# Designing a minibinder against a viral tail assembly chaperone

The target was a viral tail assembly chaperone.

Target sequence: MAGVIDNVKAHFDSQEVKILDVPEWGDEEGPLKIYVKPLTLAESKRLYKMATNSDLEVMVNAIILKALDKDGKNLFTIADKPDFMHKADVGVISLVAADILGSIPSEDAEKF

Starting design: GDEEKEGIFEGILRTLRRQFDYWKREIERVRGDRRKFEEAIRRVERLLKQKIRNAYNFVERFLLPRNLDRVVDLYREFRRELERIRRQ

Structure prediction before any mutation:
């Protein structure tokens, strides 16, 4: 007999994939499109554990772990981390990471 | 330190403006088709709201909360600009 946990999994699997346009990382054909699946609790835990030296490392870890191409393959690897840390625009990294991490419901949400 | 976080915040603002400029160009590309124009504006309104909420949450969580009002102000500036574009 199936348990209620199957309903939890079905809800998670039903969520839409986000598509992010990143003009700064694009080319002549247009902005880079980054595909992002919903964040799991395990991924969230891993991202924060991996950021042992700085809260800001979570940004790069989130991009490496979660940024996919249209075929669902990771766009980046751990080998790219030094380039993200030293040779990429922090504003672009921060906003891509913010979109991956998402927002928390609050009374401040009504300001928008 | 605080200086580093201010630098990141200024980068976020600059990038948000670039993202919005990109969206404005996409809207203008379809201005001649009334249905596509209205669809583009509605899409940008949705994307802007979501991106600003995510940026707001990121600033609150990782950066300096005293800058949160500046994120709200930027959102309002972008909303006013979209209204102007719609009415042209």
């Amino acid at each position: 007999m199936a348990g209620v946990i199957d309903n939890v999994k079905a809800h998670f699997d039903s969520q839409e994939v986000k598509i992010l346009d990143v003009p700064e990382w694009g080319d002549e054909e247009g902005p880079l499109k980054i595909y992002v699946k919903p964040l799991t609790l395990a991924e969230s835990k891993r991202l924060y554990k991996m950021a042992t030296n700085s809260d800001l490392e979570v940004m790069v870890n989130a991009i490496i772990l979660k940024a996919l191409d249209k075929d669902g393959k990771n766009l980046f690897t751990i080998a790219d981390k030094p380039d993200f840390m030293h040779k990429a625009d922090v504003g672009v990294i921060s906003l891509v990471a913010a979109d991956i991490l998402g927002s928390i419901p609050s009374e401040d949400a009504e300001k928008f | 330190g605080d200086e580093e976080k201010e630098g990141i915040f200024e980068g976020i603002l600059r990038t948000l403006r670039r993202q919005f400029d990109y969206w404005k160009r996409e809207i203008e590309r379809v201005r001649g088709d009334r249905r596509k124009f209205e669809e583009a504006i509605r899409r940008v309104e949705r994307l802007l709201k979501q991106k600003i909420r995510n940026a707001y949450n990121f600033v609150e969580r990782f950066l300096l909360p005293r800058n949160l009002d500046r994120v709200v102000d930027l959102y309002r500036e972008f909303r006013r600009e979209l209204e102007r574009i719609r009415r042209q």

Every structure and outcome described here was predicted by computation, and none was measured.

## The second helix and the target's C-terminus

The first trial, K51E + Y75F, altered the binder's Lys51, which formed a salt bridge with target Asp99, and Tyr75, which lay against target Phe112 and hydrogen-bonded to its backbone. The design ranked far worse, and no reliable binding mode emerged. Glutamate would probably repel Asp99, and phenylalanine lacks the hydrogen-bonding hydroxyl, but the two effects could not be separated.

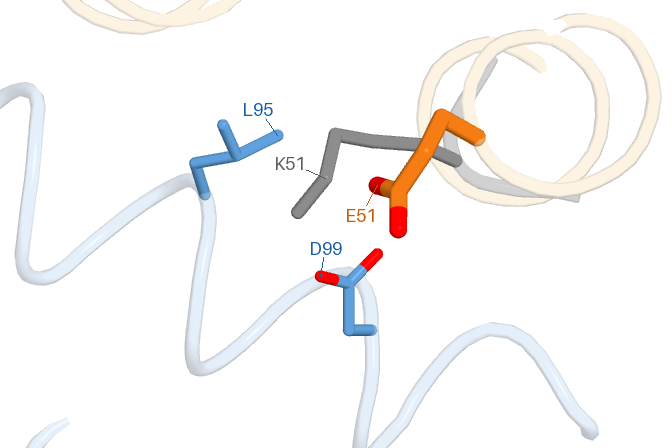
K51E beside target Leu95 and Asp99, with the old side chain in gray, the new one in orange and target residues in blue. Only one of the repeated predictions is pictured each time, with dashes for its possible hydrogen bonds; some don't hold up in repeat predictions, and the text doesn't count them.

A55Y enlarged a second-helix alanine that only grazed target Leu95 and Ala98. This also ranked far worse than the starting design. The complex could not be modelled with confidence, so any explanation is tentative, but the tyrosine hydroxyl may have been poorly suited to these nonpolar neighbours.

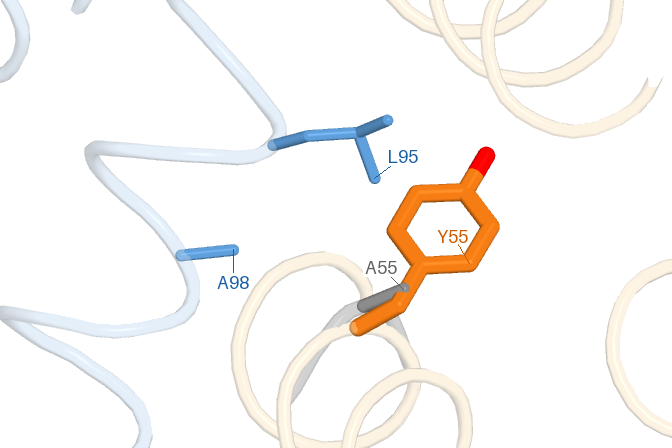
A55Y near target Leu95 and Ala98.

A55F placed phenylalanine at the same lightly engaged position. The ranking stayed about level, and alanine was retained. The ring found no consistent contact with the target. Its tolerance suggested that the hydroxyl, more than bulk alone, had caused the difficulty with tyrosine.

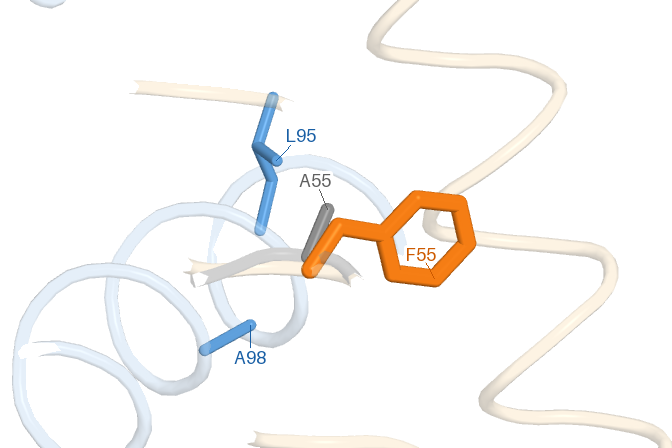
A55F near target Leu95 and Ala98.

R53L + L68K replaced Arg53, which touched target Phe112 and hydrogen-bonded to the backbone of Ala109, and the third-helix Leu68, which had no regular target contact. The pair ranked better and became the current lead. Leu53 kept the Phe112 contact without the hydrogen bond, while Lys68 just reached target Asp108. Either a nonpolar neighbour for Phe112 or a positive charge near Asp108 could have helped.

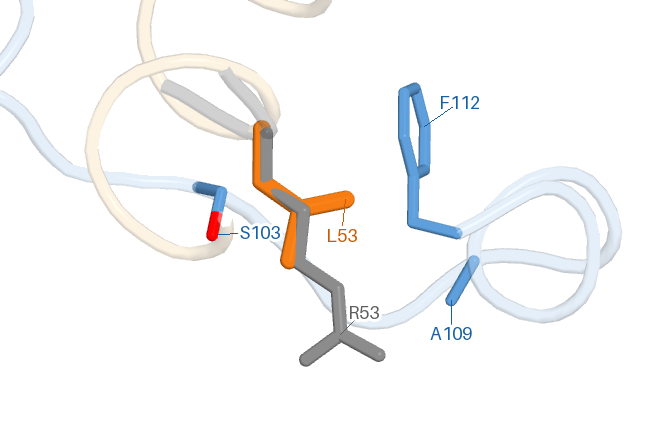
R53L with target Ser103, Ala109 and Phe112.

## The surface around target Leu95 and Ala98

T15I changed a first-helix threonine resting on target Gly91, Val92 and Leu95. It ranked worse than the current lead. Isoleucine touched the same residues, and the salt bridge to target Asp89 passed from binder Arg18 to Arg14. The contacts gave no clear explanation, although this spot near acidic residues may suit a small, neutral, polar side chain.

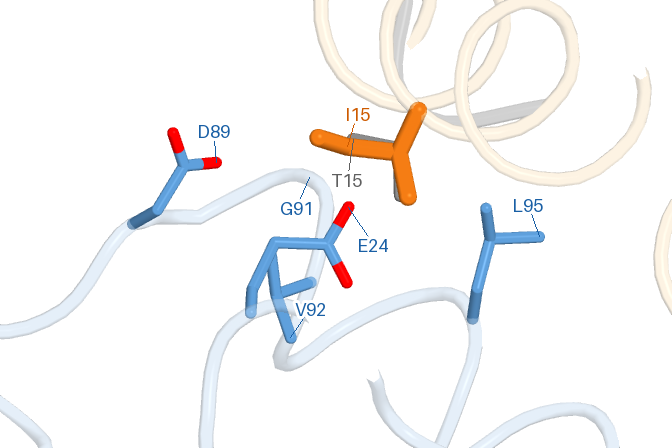
T15I among target Glu24, Asp89, Gly91, Val92 and Leu95.

K51F + Y75D returned to the binder's salt bridge with target Asp99 and its tyrosine against Phe112. The result ranked far worse, with no trustworthy arrangement of the two chains. Phenylalanine could not pair with Asp99, and aspartate offered Phe112 little nonpolar surface, so either substitution might have been responsible.

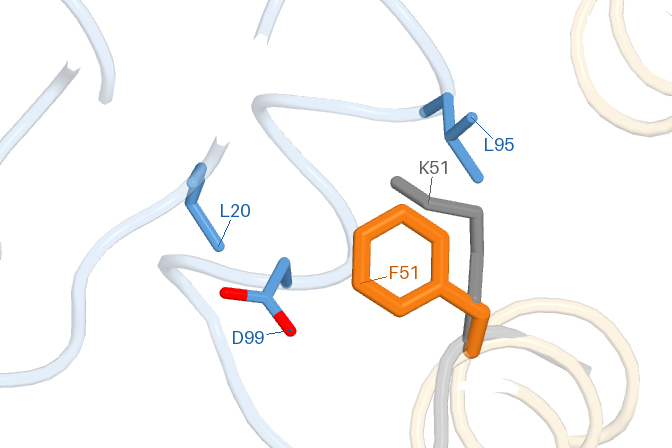
K51F near target Leu20, Leu95 and Asp99.

In I12F + F58V, the binder's Ile12 had lain on target Ser94 and Leu95, and its Phe58 had spanned Met59, Ser94, Ala98 and Leu101. This combination ranked far worse. Phe12 preserved the isoleucine's contacts, but Val58 reached only Ala98. Uncovering much of this hydrophobic patch was a plausible cause, though the larger residue at position 12 may have added to the cost.

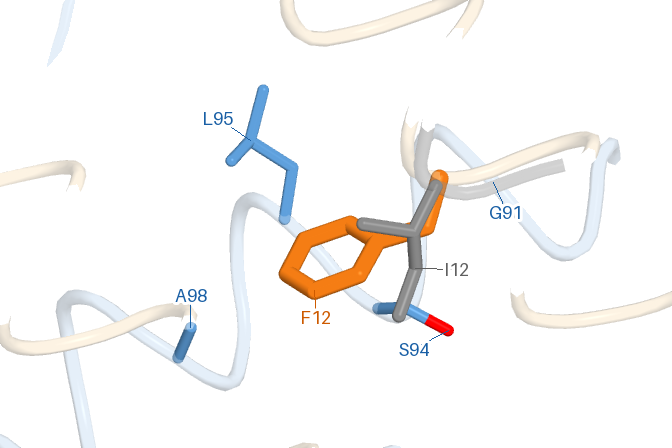
I12F beside target Gly91, Ser94, Leu95 and Ala98.

## The margins and the hydrophobic patches

E4I + L53Q altered the binder's Glu4, which brushed target Leu56, and Leu53, which rested on Phe112. The current lead ranked better than this variant and was kept. Ile4 had no lasting contact, while Gln53 still met Phe112. A polar amide may have been a poorer partner for that ring, but the substitution at position 4 was not tested alone.

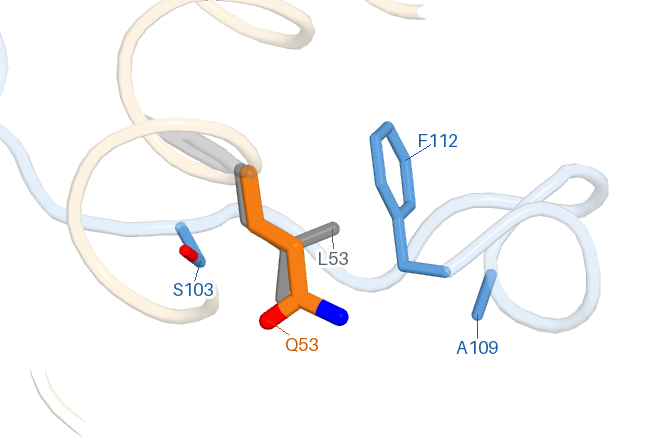
L53Q with target Ser103, Ala109 and Phe112.

L16Q + F62H made two binder positions more polar: Leu16, against target Leu95, and Phe62, against Ala51 and Leu101. Together they ranked worse. Gln16 remained on Leu95, whereas His62 exchanged its former partners for target Tyr48. Both substitutions probably covered nonpolar surface less effectively, and a new hydrogen bond from binder Gln19 to target Glu24 did not appear to compensate.

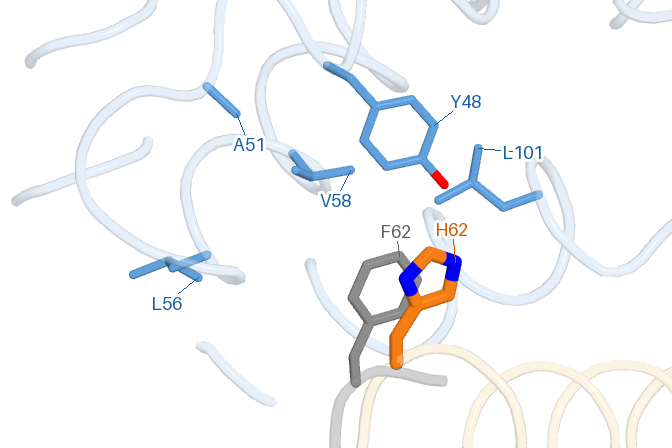
F62H among target Tyr48, Ala51, Leu56, Val58 and Leu101.

R43S + F58V removed the binder's Arg43, salt-bridged to target Asp21, and again shortened Phe58 on the patch around Met59 and Leu101. The variant ranked worse. Ser43 no longer engaged the target, and Val58 once more touched only Ala98. Two setbacks sharing this valine suggested a need for the larger side chain, although the missing salt bridge may also have mattered.

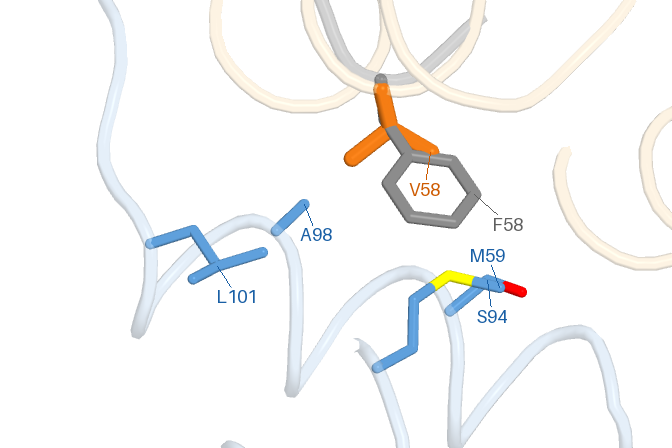
F58V facing target Met59, Ser94, Ala98 and Leu101.

L53N + Y56F acted on two binder neighbours of target Phe112, of which Tyr56 also lay against Asp108 and hydrogen-bonded to Asp108 and Lys111. A worse ranking followed. Both new residues lost Phe112, with Asn53 meeting target Pro105 and Ser106, and Phe56 meeting Ser106. Without the leucine's nonpolar surface and the tyrosine's hydroxyl, the target's C-terminal segment seemed to settle differently.

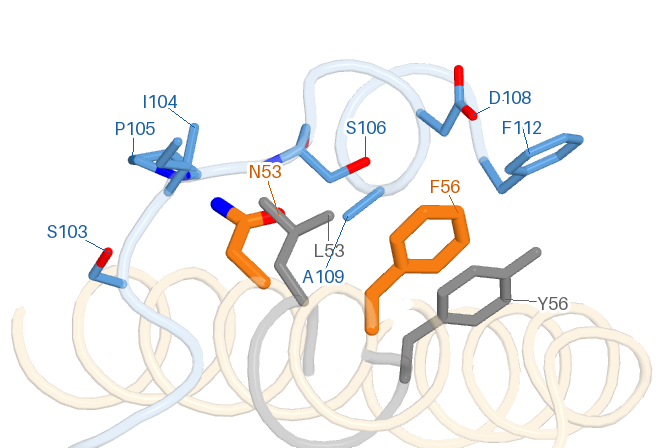
L53N and Y56F along target Ser103, Pro105, Ser106, Asp108, Ala109 and Phe112.

F58Y + Y75K added a hydroxyl to the binder ring covering target Met59, Ser94, Ala98 and Leu101, and replaced the tyrosine beside Phe112. It too ranked worse. Tyr58 kept those partners except Ser94, and Lys75 reproduced both the packing and the backbone hydrogen bond at Phe112. Such similar contacts explained little, though a hydroxyl on the hydrophobic patch or a flexible chain in place of a ring might have carried a cost.

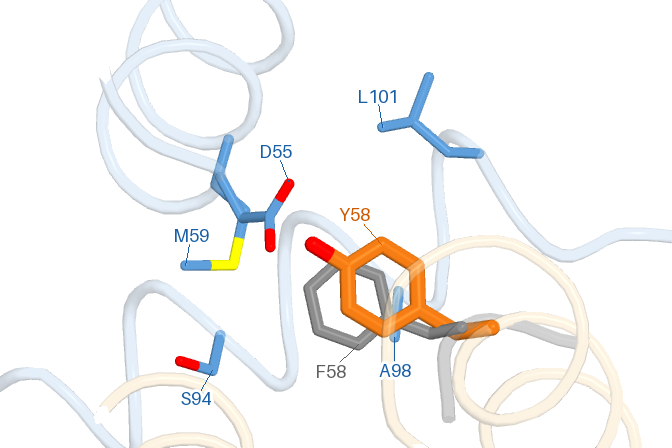
F58Y with target Asp55, Met59, Ser94, Ala98 and Leu101.

## The target's loop around Ser103

N54P + R61V replaced the binder's Asn54, which touched target Ala98, Asp99 and Gly102 and hydrogen-bonded to Asp99 and the Ser103 backbone, and Arg61, which skimmed Leu101. The ranking was essentially unchanged, and neither substitution was adopted. Pro54 lay on Asp99 and Gly102 without hydrogen bonds, and Val61 made no persistent contact. Proline usually strains a helix, but a new hydrogen bond from binder Asn57 to the target's Gly102 backbone may have offset some of the loss.

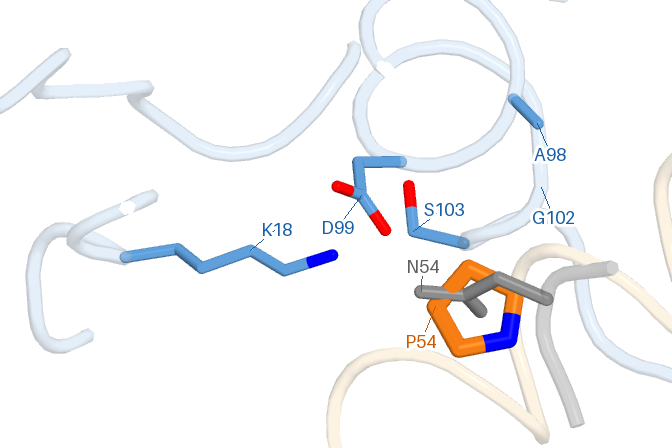
N54P near target Lys18, Ala98, Asp99, Gly102 and Ser103.

L53F alone enlarged the binder leucine that rested on target Phe112. It ranked better and took over as the current lead. Phe53 kept that contact and extended to Ser103 and Ala109, so the broader ring probably filled the space beside the C-terminal segment more completely. Elsewhere, binder Gln19 gained a hydrogen bond to target Glu24 and binder Trp23 met Asp21, while binder Asn54 lost its bond to the Ser103 backbone.

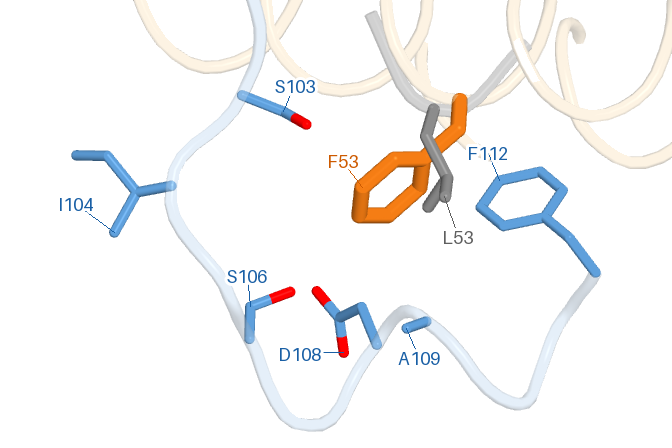
L53F with target Ser103, Asp108, Ala109 and Phe112.

F53L + F78Q reversed that substitution, removing the ring from target Ser103, Ala109 and Phe112, and also changed the third-helix Phe78, which had no dependable target contact. The variant ranked about the same, so the current lead stood. Leu53 touched Ser103 and Phe112, Gln78 stayed clear of the target, and binder Asn54 recovered its backbone hydrogen bond. The advantage of phenylalanine over leucine may therefore have been modest, or Gln78 may have masked it.

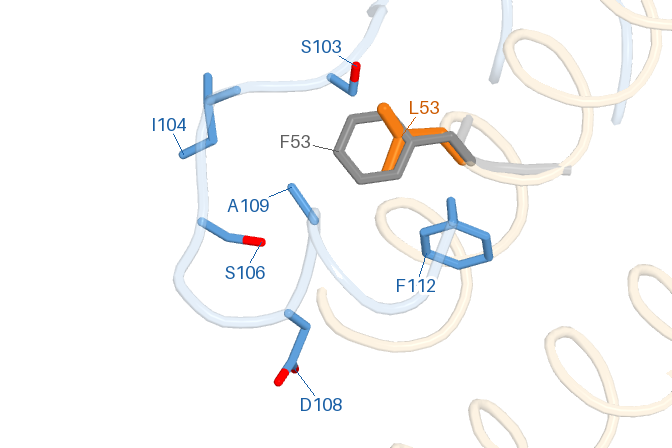
F53L with target Ser103, Asp108, Ala109 and Phe112.

## The first helix and the target's acidic residues

T15F + K49Q changed the binder's Thr15, seated on target Gly91, Val92 and Leu95, and Lys49, which lay along Phe112. The pair ranked far worse and yielded no credible placement on the target. A ring at position 15 may have been too large, consistent with the earlier isoleucine result, but a contribution from Gln49 could not be excluded.

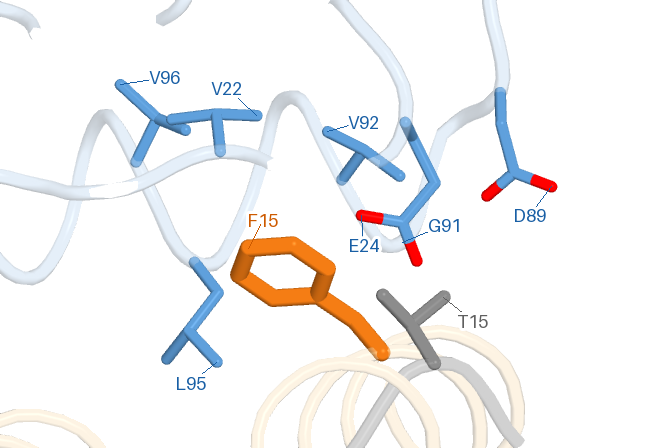
T15F among target Glu24, Asp89, Gly91, Val92 and Leu95.

E4Q + R14Q neutralized two first-helix residues: Glu4, now touching target Leu56, and Arg14, which had no stable partner on the target. There was no appreciable change in rank, and the substitutions were not carried forward. Gln4 still touched Leu56 and Gln14 remained unengaged, suggesting that neither charge was important in this design.

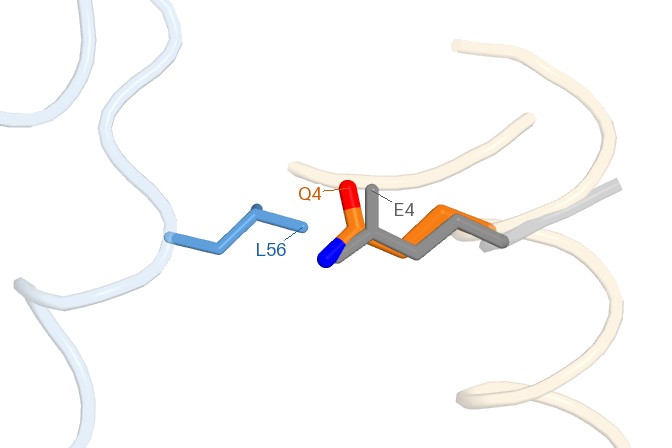
E4Q beside target Leu56.

G11A + E60K altered the binder's Gly11, in slight contact with target Gly91, and Glu60, which had no steady contact here but had sat near the like-charged Asp108 in the starting design. This design ranked better and became the current lead. Lys60 formed a salt bridge with Asp108, and Ala11 lightly touched target Val90 and Gly91. The charge reversal offered a likely explanation, but alanine also favors helix formation more than glycine does, and neither substitution was isolated.

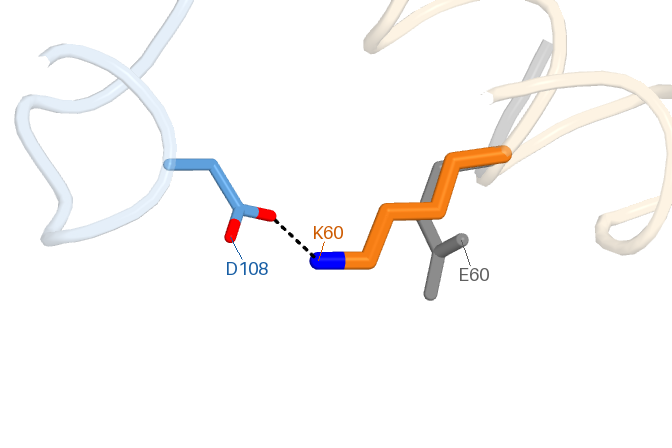
E60K beside target Asp108.

T15D + Y56N replaced the binder threonine on target Gly91, Val92 and Leu95, and the tyrosine that contacted Asp108, Lys111 and Phe112. It ranked far worse than the current lead. The binder shifted on the target, and Asn56 lost sustained contact. Asp15 kept the threonine's partners but brought a negative charge close to target Glu24, whose hydrogen bond with binder Gln19 disappeared. Repulsion at one site and lost packing at the other probably both contributed.

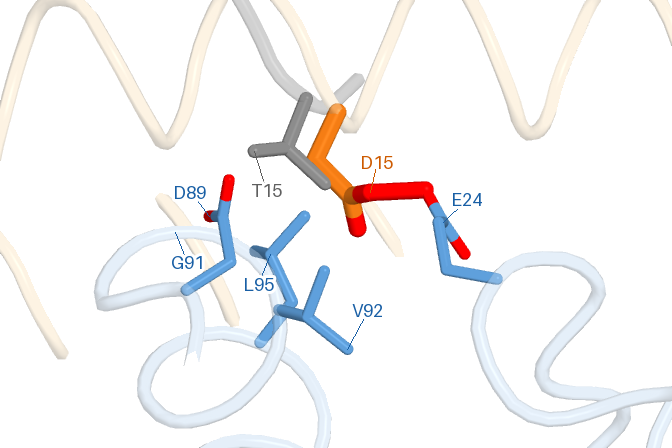
T15D among target Glu24, Asp89, Gly91, Val92 and Leu95.

## The interface as a whole

The best design carried G11A + R53F + E60K + L68K relative to the starting sequence. It ranked far better than the start, and its interface was predicted with confidence.

Final design: GDEEKEGIFEAILRTLRRQFDYWKREIERVRGDRRKFEEAIRRVERLLKQKIFNAYNFVKRFLLPRNKDRVVDLYREFRRELERIRRQ

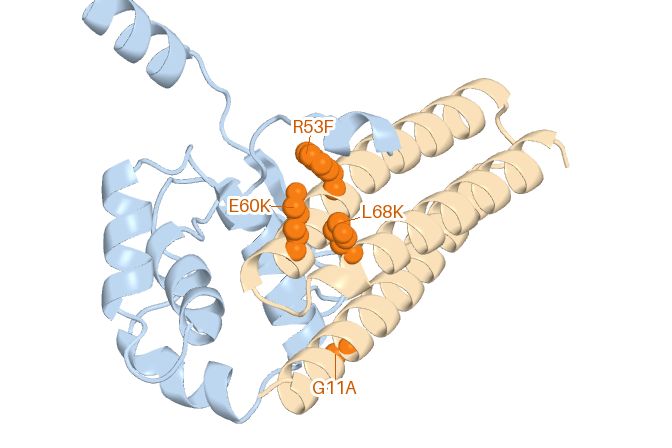
The final complex, with the target in pale blue, the binder in pale orange and side chains that differ from the start as orange spheres.

The predictions favored covering two nonpolar regions of the target. On the helical surface, binder Ile12 and Leu16 lay against Leu95, Phe58 covered Met59, Ala98 and Leu101, and Phe62 met Tyr48 and Leu101. Within this region, position 15 fared best as a small, neutral threonine. At the C-terminus, target Phe112 was surrounded by binder Lys49, Ile52, Phe53, Tyr56, Val72 and Tyr75. Position 53 suited phenylalanine or leucine, and Tyr56 supplied both a ring for packing and hydrogen bonds to Asp108 and Lys111.

Around these regions, the models favored complementary charge, with binder Lys51 facing target Asp99, Lys60 facing Asp108, and Arg18 facing Glu24 and Asp89. Binder positions 4, 14, 54, 61 and 78 appeared more tolerant.

The predictions argued against larger or acidic residues at binder position 15, tyrosine at 55, polar amides at 53, valine or tyrosine at 58, and more polar residues at 16 and 62. They also disfavored variants that gave up Lys51, Tyr56 or Tyr75. Because most of these substitutions were tested in pairs, the preferences were firmest for threonine over isoleucine at 15 and for avoiding tyrosine at 55.